# A nanobody interface beside the active site of thioredoxin

The binder covers a largely loop-built surface of a Polyporaceae thioredoxin. It comprises an active-site tryptophan and cysteine, an acidic stretch that runs into a helix, and a neighbouring arginine-bearing loop. All structures and binding outcomes described here come from computation rather than measurement.

Target sequence: MVVKAISGIEEYHSIINSDKVVLVEFWAQWCGPCRVMSPVFENMSNGTNGIQFFKVNIDDEDAISGEIGVRSIPMFVAFQHGRKIDQFIGASPPGLETLIHKVKASA

Starting nanobody sequence: DVQLVESGGGLVQPGGSLRLSCAASESISSFSYMAWYRQGPGEQRELVAVIMRDGETFYADSVKGRFTISRDNAKNMVYLLMSNLRPEDTAVYYCNRGKRGPWGQGTQVTVSS

A model of the two together, with the target as the first chain:
């Protein structure tokens, strides 16, 4: 599955209000660890059913990053029904895999 | 909109140091990051340094080890300490919370060769 970029606060709200679990990567081009983890995130999206995968470039989406309260990147946040249900911050493939397994079990 | 006022630029010889300041009209503590950019003669504006809300920093390769970004949330200030300046650091320097406007007037740094 292709990880879709979210554009604008209205699209963001529509996406996170999904009945399905939505997983969002917050990233930026100048973030070295993000450049390592973004391909990992996309690869995991291809191997995971039942979860929708998205990304937000915090350089482009200051309203979105402000609302969720981004303090550090890469940041991975799981949403369902408009609520944050879990998150993981950092450049660790095992950490991201753990997040995905946890939220998939809850889906 | 937040208003940003850059200061501290000037004329300096190669190897010299300068400290740039950025005063914000609103609290910067809630922004995901603050950054310094620069635009040299005939060039596009480029990212120089970033400081995240949690204090983590990132730098362009061209300035690593020479420049230090910092912030003082209580004073709504962002700083750029520039050391070992080179002629290629000559530019107008801007601060912002992203790559989109509005931009301040900037502060000119000129490193004479």
């Amino acid at each position: 599955m292709v990880v879709k970029a979210i554009s604008g606060i209205e699209e963001y709200h529509s996406i996170i209000n999904s009945d399905k679990v939505v997983l969002v990567e917050f990233w930026a081009q100048w973030c070295g660890p993000c450049r390592v983890m973004s391909p990992v995130f996309e690869n995991m999206s291809n191997g995971t059913n039942g979860i929708q995968f998205f990304k937000v470039n915090i350089d482009d989406e200051d309203a979105i990053s402000g609302e969720i309260g981004v303090r550090s990147i890469p940041m991975f946040v799981a949403f369902q029904h408009g609520r944050k249900i879990d998150q993981f911050i950092g450049a660790s493939p095992p950490g991201l895999e753990t997040l995905i397994h946890k939220v998939k079990a809850s889906a | 909109d937040v208003q940003l006022v850059e200061s501290g630029g000037g004329l300096v010889q190669p190897g010299g140091s300068l400290r740039l300041s950025c005063a914000a009209s609103e609290s910067i503590s809630s922004f995901s990051y603050m950054a310094w950019y620069r635009q040299g003669p005939g060039e596009q504006r480029e990212l120089v340094a970033v400081i995240m809300r949690d204090g983590e920093t990132f730098y362009a390769d061209s300035v690593k080890g020479r420049f230090t970004i910092s912030r003082d949330n209580a004073k709504n200030m962002v700083y750029l300490l520039m050391s070992n300046l080179r002629p290629e650091d000559t530019a107008v320097y801007y601060c912002n919370r992203g790559k989109r406007g509005p931009w301040g007037q900037g502060t000119q740094v000129t490193v004479s060769s």

Residues are numbered sequentially along each chain, without an antibody numbering scheme. Every edit is in the binder. Each variant is made from and compared with the reference, the best design up to that point.

## The tryptophan patch and the arginine loop

The first variant carries F58→I in CDR2, where the phenylalanine lies against target W30 and C31. The edit is predicted to destabilize the complex. Isoleucine keeps W30 but loses C31, and binder E56 loses its hydrogen bond to target S72. Despite new hydrogen bonds from CDR3, a branched side chain seems a poor substitute for the broad ring.

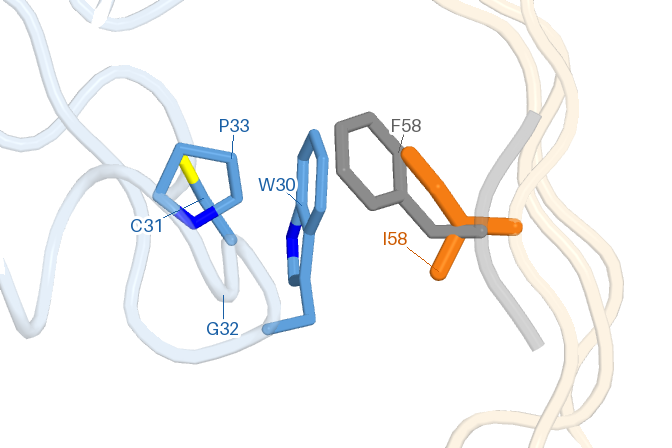
F58→I near target W30 and C31, with the old side chain in gray, the new one in orange and target residues in blue. Throughout, dashed lines are the polar contacts of just the one model drawn; the description keeps to bonds found in a majority of the models.

Here Y33→Q, D54→E and R100→V are examined together. Y33 in CDR1 contacts target W30 and I58 and hydrogen-bonds to D59, D54 in CDR2 binds target R71 and S72, and R100 in CDR3 forms a salt bridge with target D62. Predicted binding is greatly diminished. Q33 retains only the bond to D59, E54 trades S72 for a salt bridge with R71, and V100 touches D60 in place of D62. Lost aromatic packing and lost charge pairing are both plausible causes, but the edits cannot be separated.

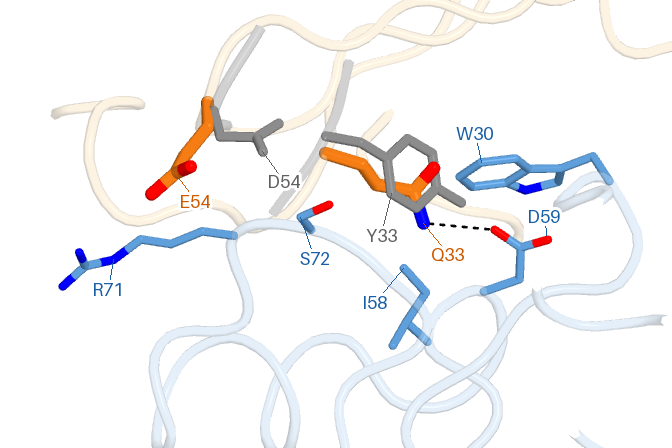
D54→E and Y33→Q with target W30, I58, D59, R71 and S72.

D54→G removes a side chain that rests against target R71 and S72 and hydrogen-bonds to the latter. With this edit, binding is predicted to go up, and the variant becomes the reference. The backbone-to-backbone hydrogen bond with R71 survives, and binder R100 gains a bond to the backbone of target D60. Glycine may let the CDR2 turn adopt a more comfortable geometry, outweighing the lost contacts.

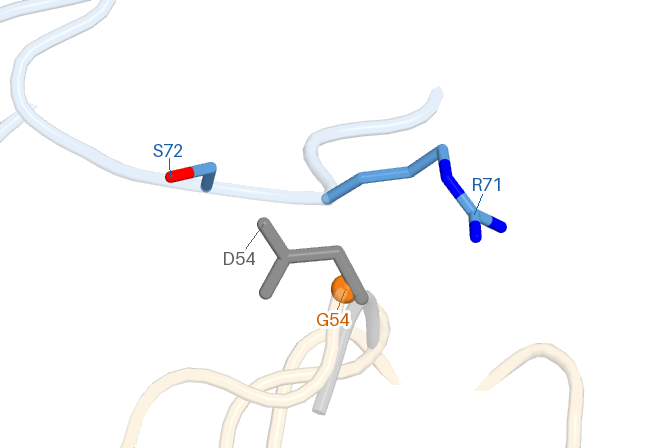
D54→G beside target R71 and S72.

## The helix edge and the charged rim

S32→D replaces a CDR1 serine that hydrogen-bonds to target S65. Judged against the reference, this variant's predicted hold is far looser. Aspartate still bonds to S65 and adds a bond to the backbone of target G66, so the contacts alone do not explain the loss. A negative charge may be costly to bury here, close to the acidic target D62.

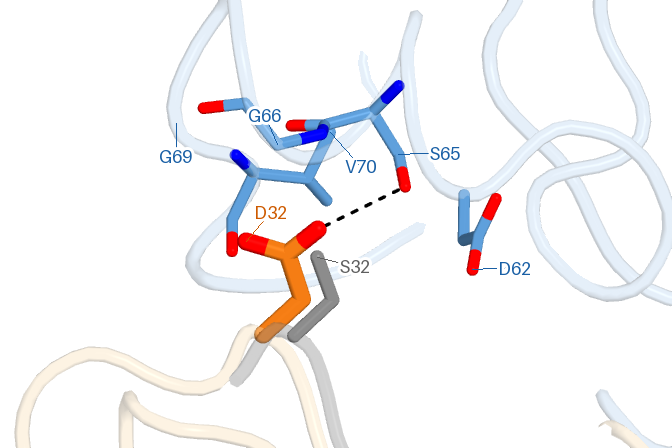
S32→D with target D62, S65, G66 and V70.

S32→G instead deletes the side chain that bonds to target S65. The modelled outcome is a less stable complex. Glycine only grazes target V70, and the hydrogen bond is gone. Together, the two substitutions suggest that this site suits a small, uncharged hydroxyl group.

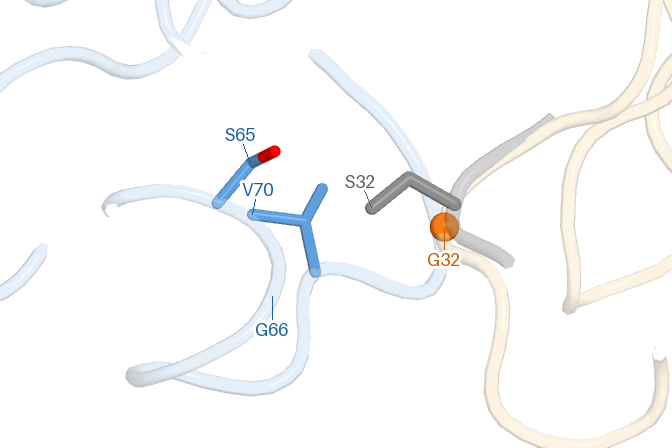
S32→G with target S65, G66 and V70.

R53→K alters a CDR2 arginine that lies against target R71, bringing like charges close. Predicted binding is essentially unaffected, and the edit is not kept. Lysine preserves both the contact and the positive charge, so any repulsion probably remains.

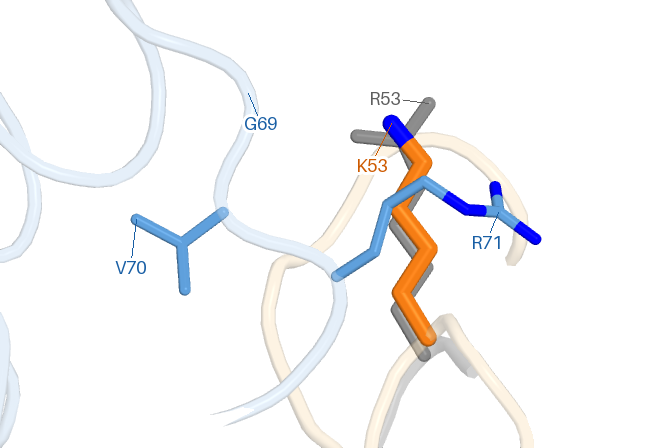
R53→K beside target V70 and R71.

In CDR3, K99→N replaces a lysine that contacts target D59 and forms a salt bridge with D60. If it is applied, binding is expected to stay flat, so the reference stands. Asparagine merely brushes D59, and binder R100 loses its bond to the D60 backbone. The salt bridge apparently contributes little, as is common for ion pairs exposed to water.

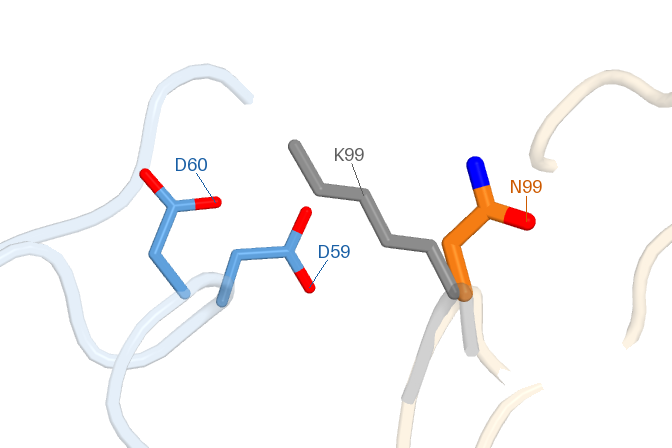
K99→N with target D59 and D60.

## CDR2 and the residues around target W30

G54→F, E56→G and F58→R are combined in CDR2. In the reference, G54 bonds to the backbone of target R71, E56 hydrogen-bonds to target S72, and F58 covers target W30 and C31. The variant's predicted hold is far looser. No reliable binding arrangement emerges, so new contacts cannot be assigned. Bulk in the turn or charge on the hydrophobic patch could each contribute.

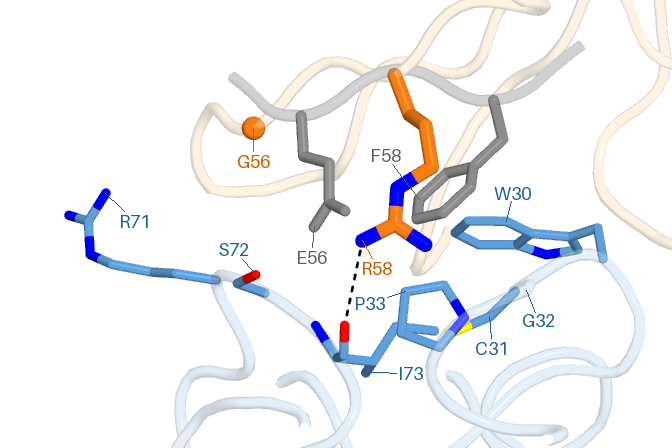
F58→R and E56→G with target W30, C31, S72 and I73.

Another variant combines Y33→I, V50→I and K99→H. Y33 contacts target W30, I58 and D59, V50 in CDR2 touches W30, and K99 engages target D59 and D60. The set is predicted to destabilize the complex. Both isoleucines touch only W30, H99 keeps D59 and hydrogen-bonds to D60, and binder F58 loses target C31. Thinner coverage of the hydrophobic patch is a possible reason, although no single edit can be blamed.

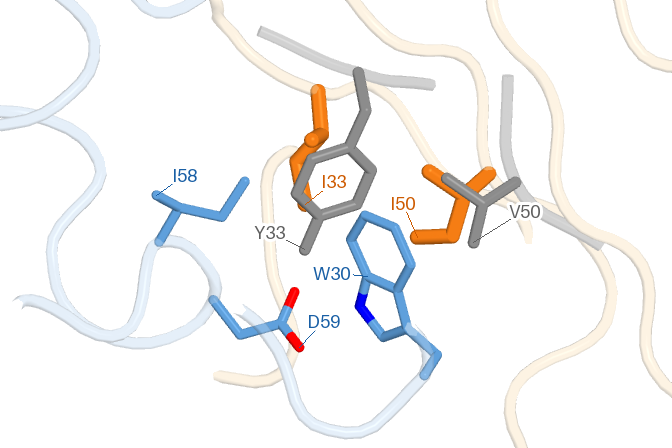
Y33→I and V50→I with target W30, I58 and D59.

Here G54→N is examined, at a glycine whose only contact is the backbone bond to target R71. Predicted binding is diminished. Asparagine keeps that bond and restores the packing against R71 and S72 and the S72 hydrogen bond that aspartate made. Since it is neutral, charge alone is unlikely to explain the preference for glycine, and backbone geometry remains a plausible cause.

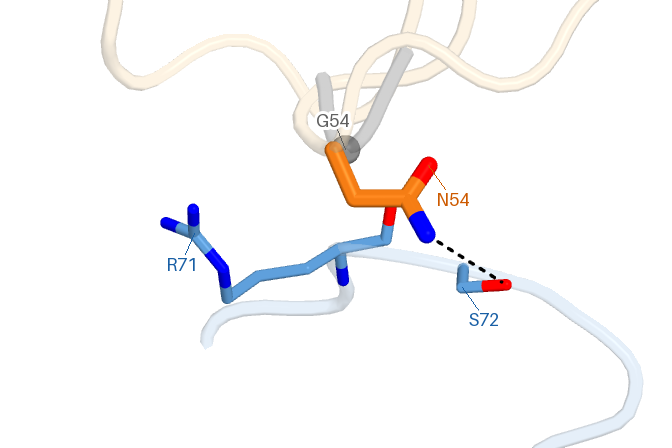
G54→N beside target R71 and S72.

F58→L exchanges the ring over target W30 and C31 for an aliphatic side chain. With it, binding is predicted to go down sharply. Leucine, like isoleucine, reaches W30 but not C31. Hydrophobicity alone therefore seems insufficient, and the reach and flat face of phenylalanine probably matter.

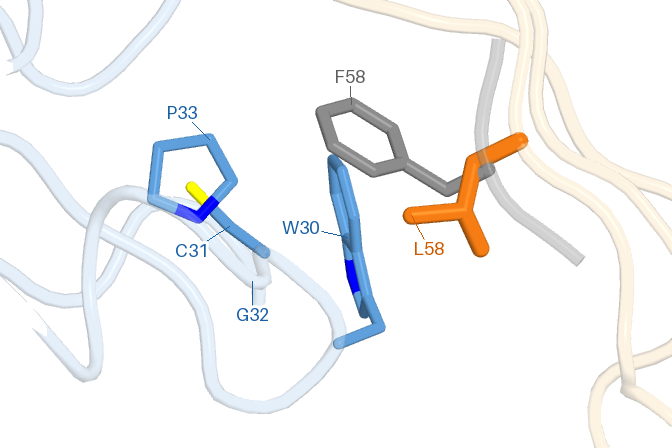
F58→L with target W30, C31, G32 and P33.

M52→R changes a central CDR2 residue that lies among target W30, S72 and I73. Against the reference, the modelled hold is much looser, and the variant cannot be placed on the target with confidence. Arginine would probably bury a charge in a mostly nonpolar site, near the positive target R71, where flexible, neutral methionine fits readily.

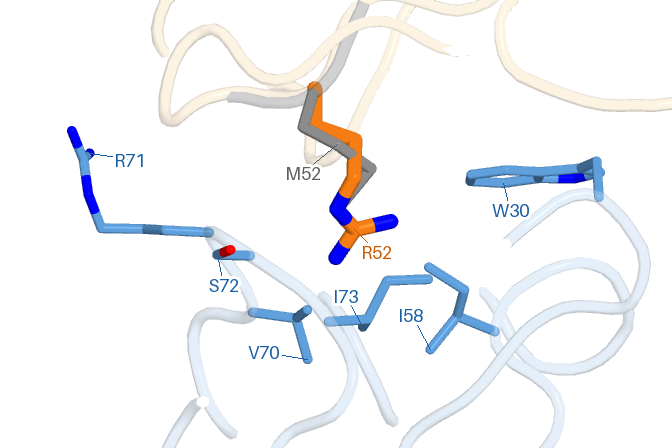
M52→R, laid onto the reference pose, with target W30, I58, R71, S72 and I73.

## The acidic stretch and the target's R71–I73 loop

K99→R replaces the lysine that touches target D59 and pairs with D60. The predicted stability of the complex is about unchanged, and the edit is not kept. Arginine reproduces both interactions. With asparagine also tolerated, this position appears permissive.

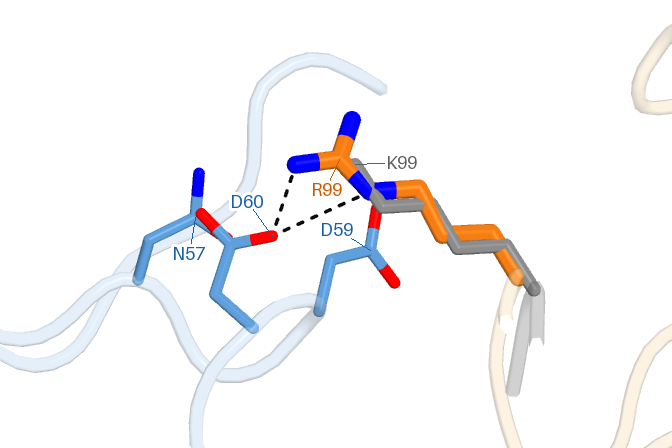
K99→R with target N57, D59 and D60.

Here Y33→F is examined, removing the hydroxyl from a residue that contacts target W30 and I58 and hydrogen-bonds to D59. Predicted binding is enhanced, and this variant becomes the reference. The ring now lies against W30, I58 and D59, while D59 gains hydrogen bonds from binder framework residue Y37 and the backbone of binder K99. Removing the hydroxyl may free D59 for these partners without sacrificing aromatic packing.

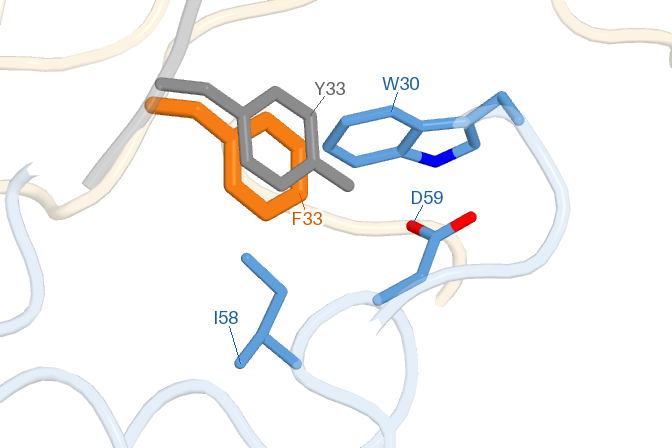
Y33→F with target W30, I58 and D59.

E56→Q neutralizes a CDR2 glutamate that now only skims target S72 and I73. If it is applied, binding is expected to stay flat, and the reference stands. Glutamine hydrogen-bonds to the I73 backbone, binder M52 adds contacts with target I58 and R71, and binder F58 reaches I73. These additions bring no clear predicted benefit, for reasons the contacts do not reveal.

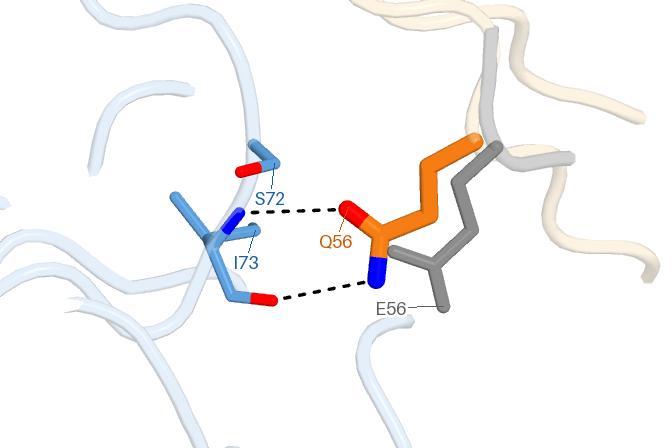
E56→Q beside target S72 and I73.

F33→N replaces the ring that rests against target W30, I58 and D59. Relative to the reference, the predicted hold is looser. Asparagine hydrogen-bonds to D59 but loses the packing, and D59 loses its bond to binder Y37 and one from the K99 backbone. This supports the inference that the ring is worth more here than a direct polar contact.

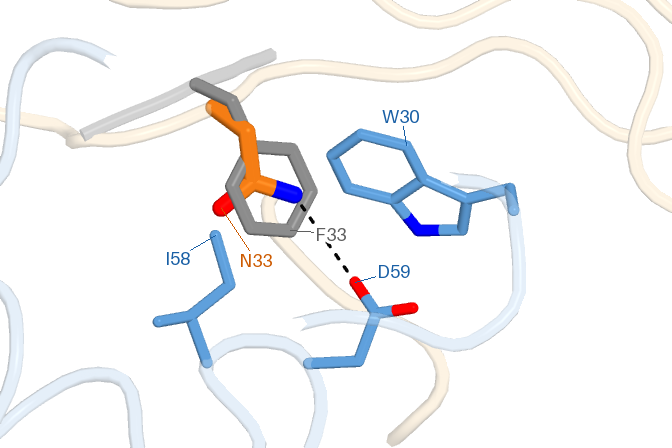
F33→N with target W30, I58 and D59.

## CDR3 and the CDR2 turn

E56→Q is next combined with G98→S and G101→P in CDR3. E56 lightly touches target S72 and I73, G98 grazes target D59, and G101 has no persistent target contact. The combination is predicted to stabilize the complex and becomes the reference. Q56 lies against S72 and bonds to the I73 backbone, and binder M52 and F58 extend their contacts as before. Binder S32 loses target V70, and binder Y37 loses its bond to D59. Neither S98 nor P101 steadily touches the target. Because E56→Q alone had little effect, replacing the glycines may help by stiffening CDR3, but the individual contributions are unresolved.

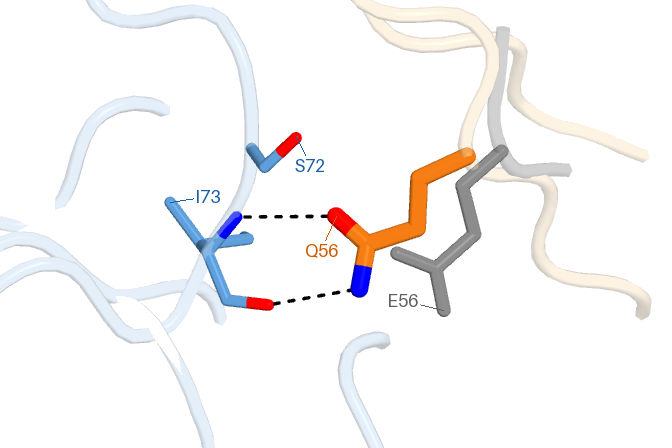
E56→Q, as part of the combined variant, beside target S72 and I73.

G54→Y puts a large ring on the glycine that bonds to the backbone of target R71. Predicted binding is diminished by it. Tyrosine keeps the bond and lies against R71, but binder R97 loses its salt bridge with target D62. As with aspartate and asparagine, extra local contact does not pay, perhaps because a side chain strains the turn or shifts the binder.

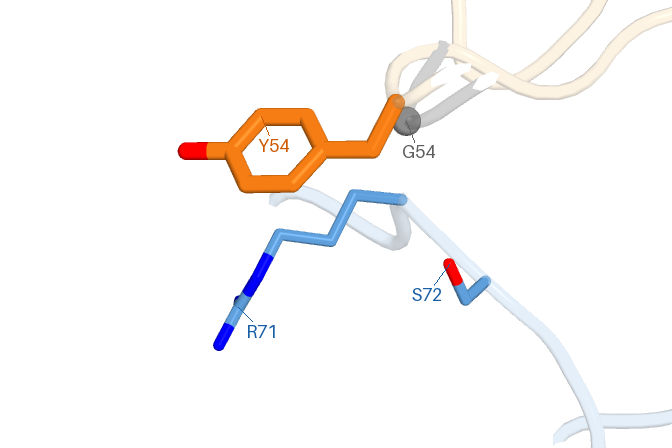
G54→Y beside target R71 and S72.

## The interface as a whole

The best design carries Y33→F, D54→G, E56→Q, G98→S and G101→P. Its predicted binding is far better than that of the starting nanobody, and its interface is modelled with confidence.

Final nanobody sequence: DVQLVESGGGLVQPGGSLRLSCAASESISSFSFMAWYRQGPGEQRELVAVIMRGGQTFYADSVKGRFTISRDNAKNMVYLLMSNLRPEDTAVYYCNRSKRPPWGQGTQVTVSS

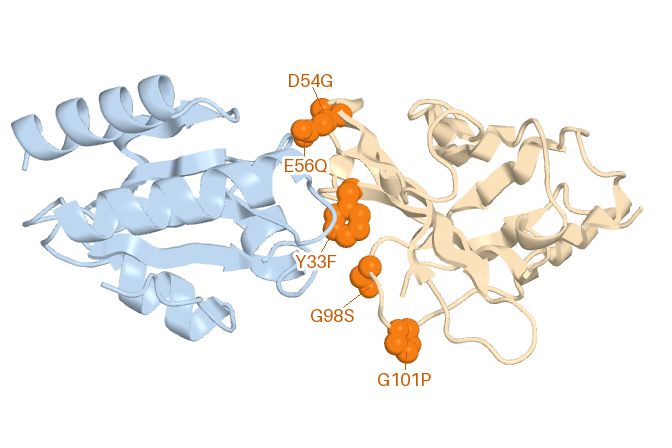
The final complex, with the target in pale blue, the binder in pale orange and the side chains that differ from the start as orange spheres.

The predictions favor a nonpolar cluster around target W30, formed by binder F33, L47, V50, M52 and F58 and extending to target C31, I58 and I73. Positions 33 and 58 do best with phenylalanine, and position 52 suits neutral, flexible methionine. Along the target's arginine loop, they favor glycine at binder position 54, bonding to R71 through the backbone alone. At the helix edge, they favor serine at binder position 32, bonding to target S65.

Binder R97, K99 and R100 complement target D59, D60 and D62, although position 99 tolerates a neutral residue and neither arginine was varied alone. Glutamine at 56, serine at 98 and proline at 101 are favored as a set. The changes to avoid, on these predictions, are aliphatic replacements for the ring at 58, a small polar residue at 33, arginine at 52, aspartate or glycine at 32, and side chains added at 54 merely to gain contacts.